# Nanobody variants against UDP-glucose 4-epimerase

Target, UDP-glucose 4-epimerase: MAIKRLLVTKAAAEVIEQLKKENGELVFNQSGGCCDGTAPMCYAKSDFYVPSRNVKMGEICGCEFFIDKEQFEYFRHTEITIDVKEEKAAFGNSFSLEIDLGYQFITKSRIFTDEEYKEIEKDNL

Starting nanobody: QLQLVESGGGLVQAGGSMRLSCAASRNIENFGVGWHRQAPGKQRELVAKIGIRRITYADSVKGRFTISRDNTKNTVYLQMNSLKVEDTAVYYCAAYDFGEAKLYWGQGTQVTVSS

This is the structural model for those sequences.
């Protein structure tokens, strides 16, 4: 069984599929903040130009997920799960598409075990 | 570094019209742009925003306000028609860097609607 770095909850996947129906192709980008200022942002692919320093961390629901190359070094040993919460008060404070539906994507993370990390290095860059 | 400067605010009678402008210090073609407002004693709230293509309005201003941008002038506009006393607020221009997921704010311009 291949170990994946990037996972998505059922609740988040349902919101993503609704956003695809309304907006077409989507892209995810982890915000550039250090430590507790980072968040997964969801944009229409036509509204987002991937910065040259960003690398693809994986895919969720068929959508590419990008992160700054240097920021990714802080997440190399980390499994990342994209989840969603209800968030009506954030309307207009972000261009992330789920905000307009009253949601906010969030990350949950855990450190891989040594065995998991060895496996993910064998299978991926 | 991005700087935003609003202009065009002032005093207007209810039912009147006013146009706000926001000049950016550099090209903002690839930024989201928007207007927010803060009435006395209230939290700042979105009025209108443009991503690259999507335009969104607060329900309280739909049909009365129009946001637009002129990328050749690095300028964002808010046309406000059928103004009401409850539109009285400080209006702030905002620009959103999609790459950093960061908002930049202007200094604000006062709009006062008298009855």
């Amino acid at each position: 069984m291949a170990i994946k770095r990037l996972l998505v909850t059922k609740a988040a996947a349902e919101v993503i599929e609704q956003l695809k129906k309304e907006n077409g192709e989507l892209v995810f980008n982890q915000s550039g903040g250090c430590c507790d200022g980072t968040a997964p942002m969801c944009y229409a692919k036509s509204d987002f130009y991937v910065p040259s320093r960003n690398v693809k961390m994986g895919e969720i629901c068929g959508c590419e997920f990008f992160i700054d190359k240097e920021q990714f070094e802080y997440f190399r040993h980390t499994e990342i799960t994209i989840d969603v919460k209800e968030e009506k008060a954030a309307f207009g404070n972000s261009f992330s598409l789920e905000i307009d539906l009253g949601y906010q994507f969030i990350t949950k993370s855990r450190i891989f075990t040594d065995e998991e990390y060895k496996e993910i290095e064998k299978d991926n860059l | 570094q991005l700087q935003l400067v609003e202009s065009g605010g002032g005093l207007v009678q209810a039912g009147g019209s006013m146009r706000l402008s926001c000049a950016a210090s550099r090209n903002i073609e690839n930024f989201g742009v928007g207007w927010h407002r803060q009435a006395p004693g209230k939290q700042r709230e979105l009025v209108a925003k443009i991503g690259i293509r999507r335009i969104t309005y607060a329900d309280s201003v739909k049909g009365r306000f129009t946001i637009s941008r002129d990328n050749t002038k690095n300028t964002v506009y808010l046309q406000m028609n059928s103004l009401k006393v409850e539109d009285t607020a400080v209006y702030y221009c905002a620009a959103y860097d999609f790459g950093e997921a960061k908002l930049y704010w202007g200094q604000g311009t006062q709009v006062t609607v008298s009855s």

All structures were computer models, and all effects on binding were predicted from them rather than measured.

## CDR1 and CDR3

The first variant combined p.Val33Glu in the binder's CDR1 with p.Leu103Ile in CDR3 (each chain is numbered sequentially). The starting design could not be placed reliably on the target, so neither original residue had assignable contacts. The model predicted a weaker interface, and the start remained the incumbent. The variant also lacked a reliable pose, leaving the decline unexplained.

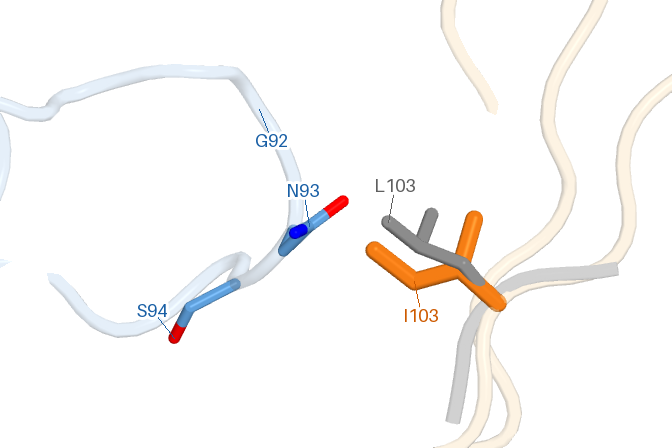
The p.Leu103Ile swap, with the old side chain in gray, the new one in orange, and target Gly92, Asn93 and Ser94 in blue. In every panel, a dashed line is a polar contact in that particular model; the text counts only contacts that most of the models share.

In CDR3, p.Tyr96Thr exchanged an aromatic ring of unknown contacts for a small polar side chain. This was probably a neutral change. Placement stayed uncertain, and the swap was not kept.

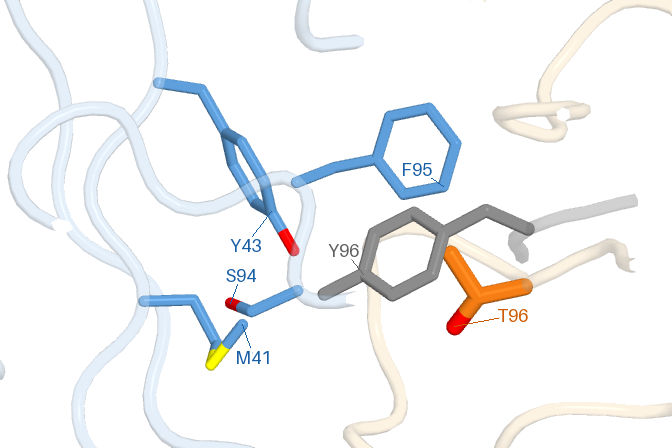
The p.Tyr96Thr swap with target Met41, Tyr43, Ser94 and Phe95.

## CDR2 and its neighboring loops

The swap p.Ile52Lys put a long, positively charged side chain into CDR2, where isoleucine had no established partner. It greatly increased predicted affinity, and this variant became the incumbent. A well-defined pose emerged, with Lys52 resting against target Ser46, Asp47 and Tyr49 and making a backbone hydrogen bond to Asp47. Lysine plausibly suited this patch because its carbon chain can lie along a tyrosine ring while its charge complements a nearby aspartate.

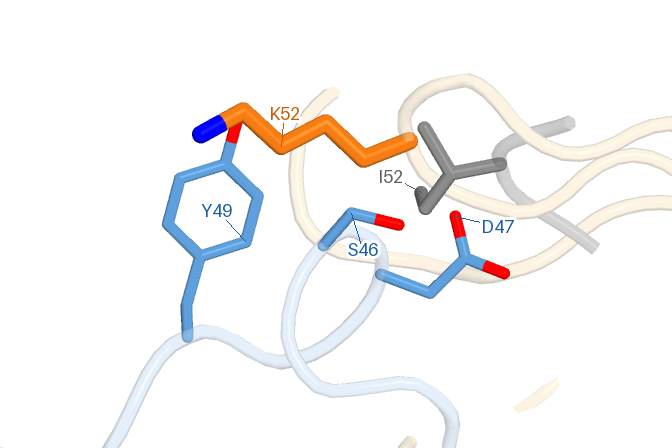
The p.Ile52Lys swap with target Ser46, Asp47 and Tyr49.

Next, p.Lys52Phe and p.Arg53Asn replaced that lysine and its neighbor, both of which made backbone hydrogen bonds to target Asp47. Predicted binding was far weaker, and the incumbent stayed. The pose became uncertain. Removing positive charge beside Asp47 may have been responsible, but the two swaps were not separated.

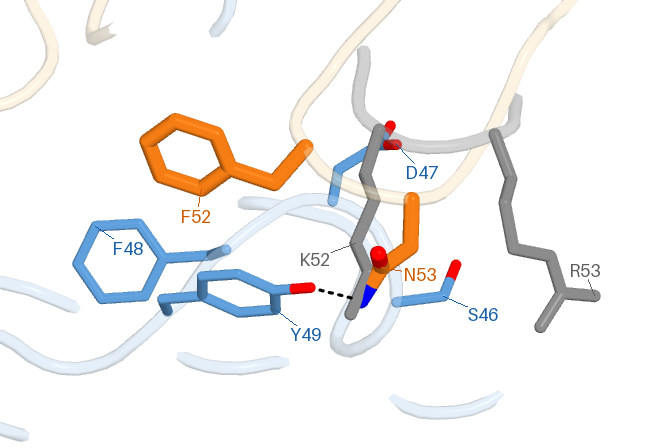
The p.Lys52Phe and p.Arg53Asn swaps with target Ser46, Asp47, Phe48 and Tyr49.

Another variant paired p.Gly51Tyr in CDR2 with p.Tyr96His in CDR3. Gly51 had grazed target Asp47 and Phe95, while Tyr96 had lain against target Tyr43, Ser94 and Phe95, hydrogen bonding to the first two. Given both swaps, the nanobody was expected to bind far worse, and neither was kept. No dependable pose remained, perhaps through crowding at position 51, loss of the tyrosine's reach at 96, or both.

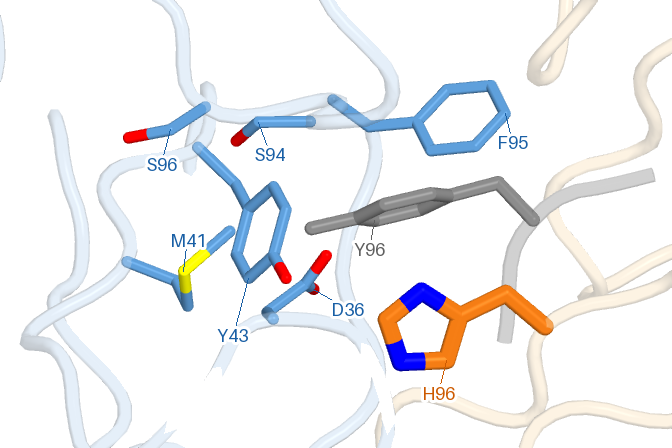
The p.Tyr96His swap with target residues including Tyr43, Ser94 and Phe95.

The swaps p.Ile50Trp and p.Lys52Trp placed two large rings in CDR2. Ile50 had only brushed target Phe95, whereas Lys52 had occupied the patch around target Asp47. The model rated the interface about equally strong, and the incumbent was retained. The nanobody had, however, moved to a different pose, with Trp52 against target Ile111 and Trp50 lacking a consistent partner. The tie therefore did not show that tryptophan could do the lysine's job at the original site.

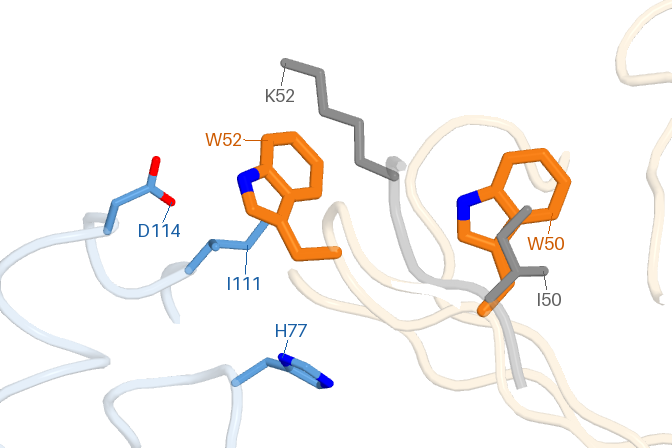
The p.Lys52Trp and p.Ile50Trp swaps with target His77, Ile111 and Asp114, the old binder superimposed on the new pose.

Further along CDR2, p.Thr56Tyr enlarged a residue that had no persistent contact with the target. The result was predicted to be a much worse binder and was dropped. It could no longer be placed reliably, a loss that the incumbent's contacts did not explain.

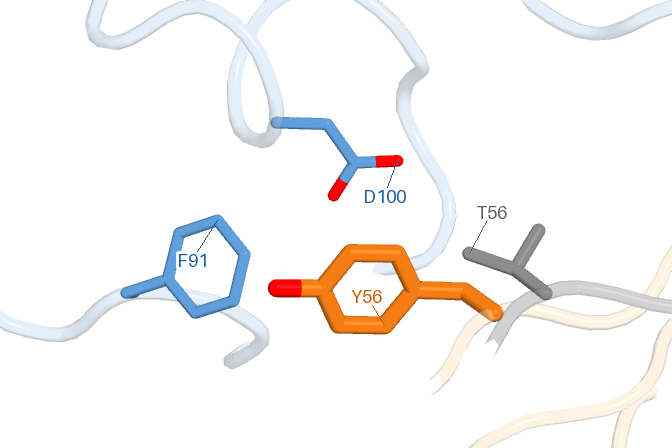
The p.Thr56Tyr swap with target Phe91 and Asp100.

The next variant joined p.Glu29Arg in CDR1 to p.Arg54Lys in CDR2. Glu29 had skimmed target Tyr49. Arg54 had packed against and hydrogen bonded to target Asn23, and made a backbone hydrogen bond to target Asp47. Introducing the pair left predicted affinity about unchanged, and it was not carried forward. Arg29 had no regular partner and Lys54 only just reached Asn23, but binder framework residue Leu46 now met target Phe91. That hydrophobic contact may have offset the lost bonds.

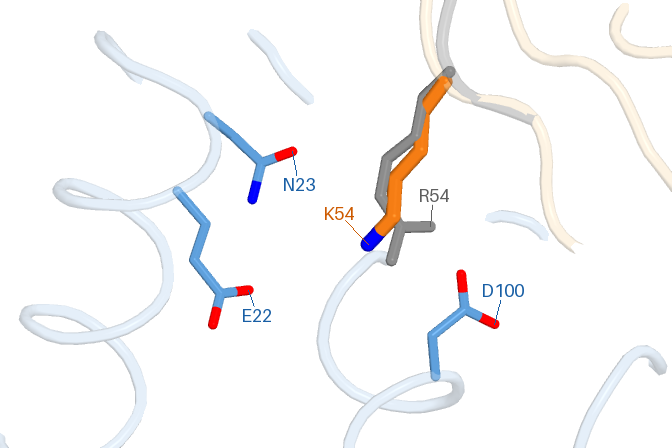
The p.Arg54Lys swap with target Glu22, Asn23 and Asp100, the old binder superimposed on the new pose.

## CDR3 around target Met41 and Tyr43

The swap p.Ala101Gly removed the methyl group from a CDR3 residue that sat against target Met41. Computed binding was about the same, and alanine was retained. Gly101 made only light contact with target Ser31, Met41 and Tyr43, suggesting that the methyl contributed little.

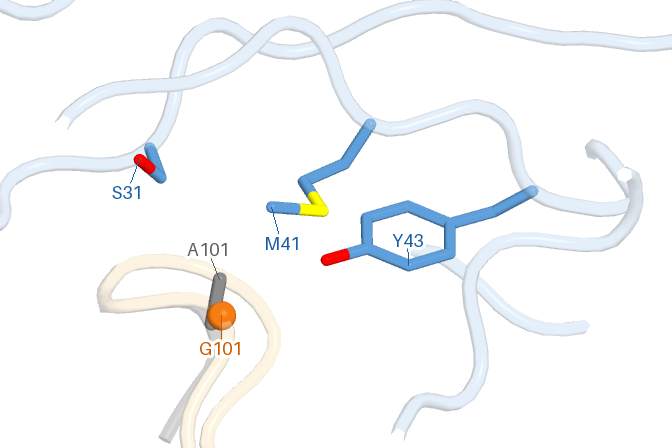
The p.Ala101Gly swap with target Ser31, Met41 and Tyr43.

The swaps p.Glu29Met and p.Phe98Asn came together. Glu29 had lain at the edge of target Tyr49, while Phe98 had nestled among target Tyr43, Asp47, Phe48 and Phe95, with a backbone hydrogen bond to Tyr43. With these swaps the nanobody was expected to bind far worse, so the incumbent stood. The defined pose disappeared. A small polar amide seemed a poor substitute for a ring in that aromatic cluster, although a contribution from Met29 could not be excluded.

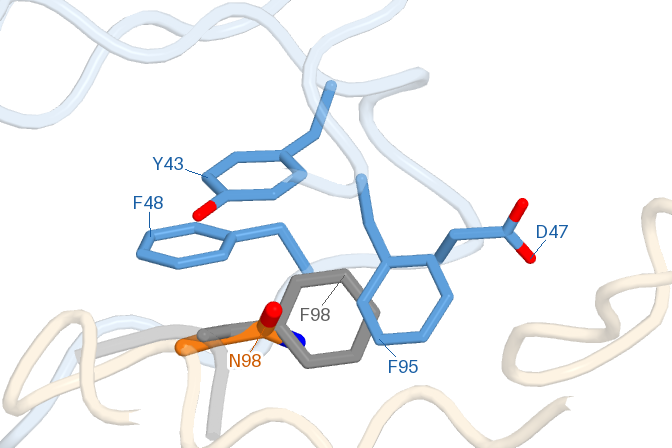
The p.Phe98Asn swap with target Tyr43, Asp47, Phe48 and Phe95.

Within CDR3, p.Tyr96Leu was combined with p.Gly99Ser. Tyr96 had spanned target Tyr43, Ser94 and Phe95, and Gly99 had lightly touched target Asn29 and Ser31. The model predicted a much weaker interface, and both swaps were discarded. No reliable pose was found. Leucine lacks both the ring and the hydroxyl of tyrosine, a plausible cause, but serine could also have disturbed the loop.

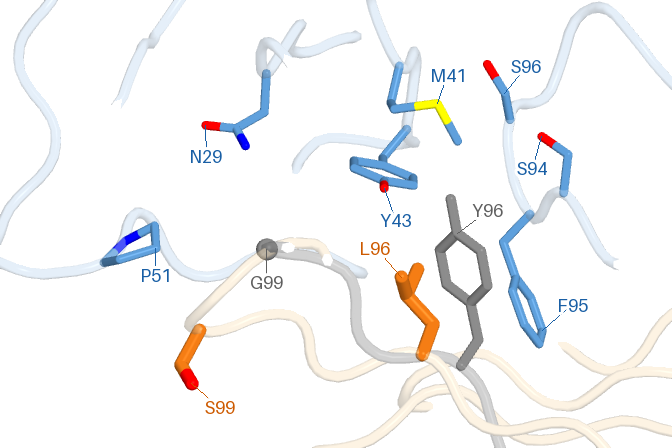
The p.Tyr96Leu and p.Gly99Ser swaps with target residues including Asn29, Tyr43, Ser94 and Phe95.

## Across the CDR2 and CDR3 surface

The reversion p.Lys52Ile was paired with p.Ala101Gly, altering the residues that lay against the target's Asp47 patch and Met41, respectively. This was predicted to be a far worse binder and was not kept. Its placement was again uncertain. Because p.Ala101Gly alone had been neutral in the same incumbent, losing Lys52 was the likely cause.

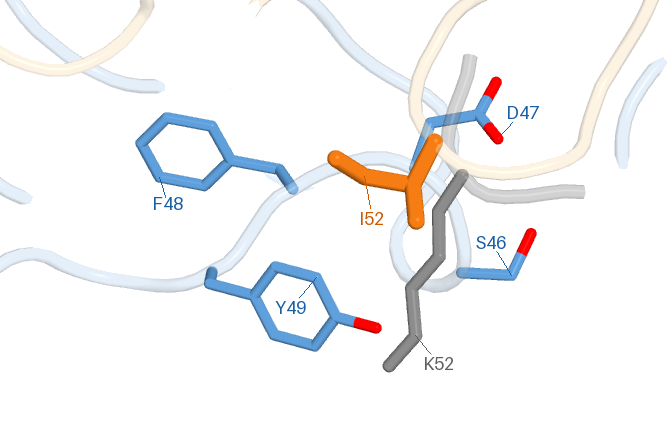
The p.Lys52Ile swap with target Ser46, Asp47, Phe48 and Tyr49.

In CDR2, p.Lys49Val replaced a lysine that leaned on target Phe95 and formed a salt bridge with target Asp100. This single swap sharply decreased predicted affinity, and the lysine stayed. The variant had no trustworthy pose. Short, uncharged valine cannot form the salt bridge and probably also reached Phe95 less well.

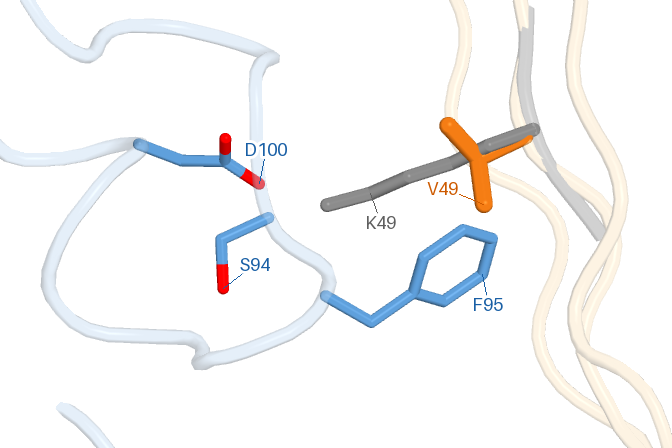
The p.Lys49Val swap with target Ser94, Phe95 and Asp100, the variant superimposed on the earlier design's pose.

Another variant carried p.Arg53Lys in CDR2 and p.Gly99Ala in CDR3. Arg53 had made a backbone hydrogen bond to target Asp47, and Gly99 had brushed target Asn29 and Ser31. Predicted binding was stronger, and both swaps joined Lys52 in the new incumbent. Lys53 only grazed Asp47, while Ala99 made glancing contact with target Asn29, Phe48 and Pro51. These light contacts did not clearly explain the gain. Alanine may have stiffened the loop or filled a small gap, but neither swap was tested alone.

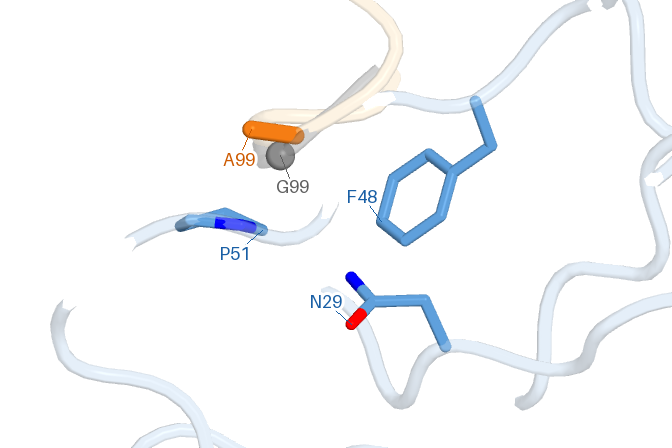
The p.Gly99Ala swap with target Asn29, Phe48 and Pro51.

The swaps p.Val33Ala in CDR1 and p.Leu103Asn in CDR3 faced the same target loop, where Val33 had just reached Phe95 and Leu103 had rested on Asn93. Given this pair, the nanobody was expected to bind better, and it became the incumbent. Ala33 kept the light touch on Phe95, and Asn103 hydrogen bonded to the backbone of Asn93. Elsewhere, binder His36 lost its packing and hydrogen bond with target Gly92, and binder Tyr96 lost its hydrogen bond to target Ser94. An amide may have suited the polar loop backbone better than leucine did, though the smaller residue at 33 could also have helped.

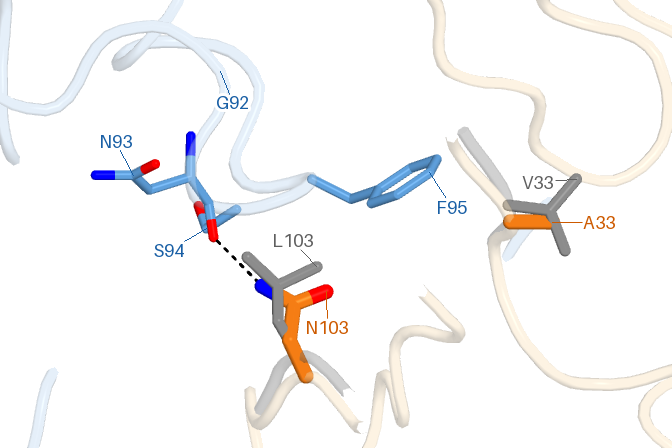
The p.Leu103Asn and p.Val33Ala swaps with target Gly92, Asn93, Ser94 and Phe95.

The swap p.Ala101Tyr placed a ring where the CDR3 alanine had met target Met41. The model predicted a greatly weakened interface, and the swap was rejected. Tyr101 packed against target Ser31 and Met41, and hydrogen bonds returned between binder His36 and target Gly92, and between the backbone of binder Lys53 and target Asp47. Binder Phe98, however, lost its packing against Asp47. The bulky ring may have shifted CDR3 out of its best fit, though the contacts alone did not account for so large a drop.

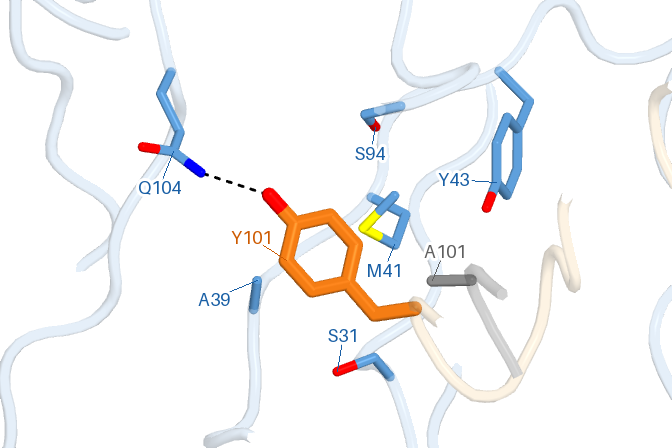
The p.Ala101Tyr swap with target residues including Ser31, Met41 and Tyr43.

## The whole interface

The best design carried p.Val33Ala, p.Ile52Lys, p.Arg53Lys, p.Gly99Ala and p.Leu103Asn. It was predicted to bind far better than the start, through a confidently modelled interface.

Final nanobody: QLQLVESGGGLVQAGGSMRLSCAASRNIENFGAGWHRQAPGKQRELVAKIGKKRITYADSVKGRFTISRDNTKNTVYLQMNSLKVEDTAVYYCAAYDFAEAKNYWGQGTQVTVSS

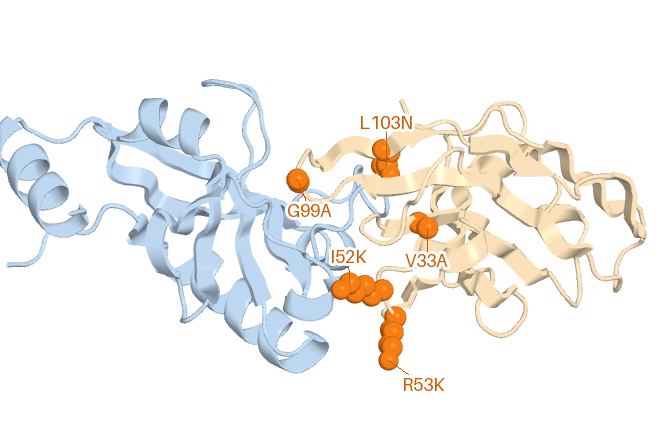
The final complex, with the target in pale blue, the binder in pale orange, and side chains that differ from the start as orange spheres.

The predictions favored long, positively charged side chains in CDR2. The clearest evidence, from single swaps, was for Lys52 against target Asp47 and Tyr49, and for Lys49 against target Phe95 and Asp100. In CDR3 they favored aromatic Tyr96 and Phe98 against target Tyr43 and Phe95, though that evidence came from paired swaps. They also favored a small residue at 101 beside target Met41 and, as pairs, Lys53 with Ala99 and Ala33 with polar Asn103. Binder Asn30, Leu46 and Arg54 completed the interface, meeting target Tyr49, Phe91 and Asn23, respectively.

The changes to avoid at this site were hydrophobic replacements for binder Lys49 or Lys52, loss of the Tyr96 or Phe98 side chains, and a residue as bulky as tyrosine at 56, 101 or possibly 51.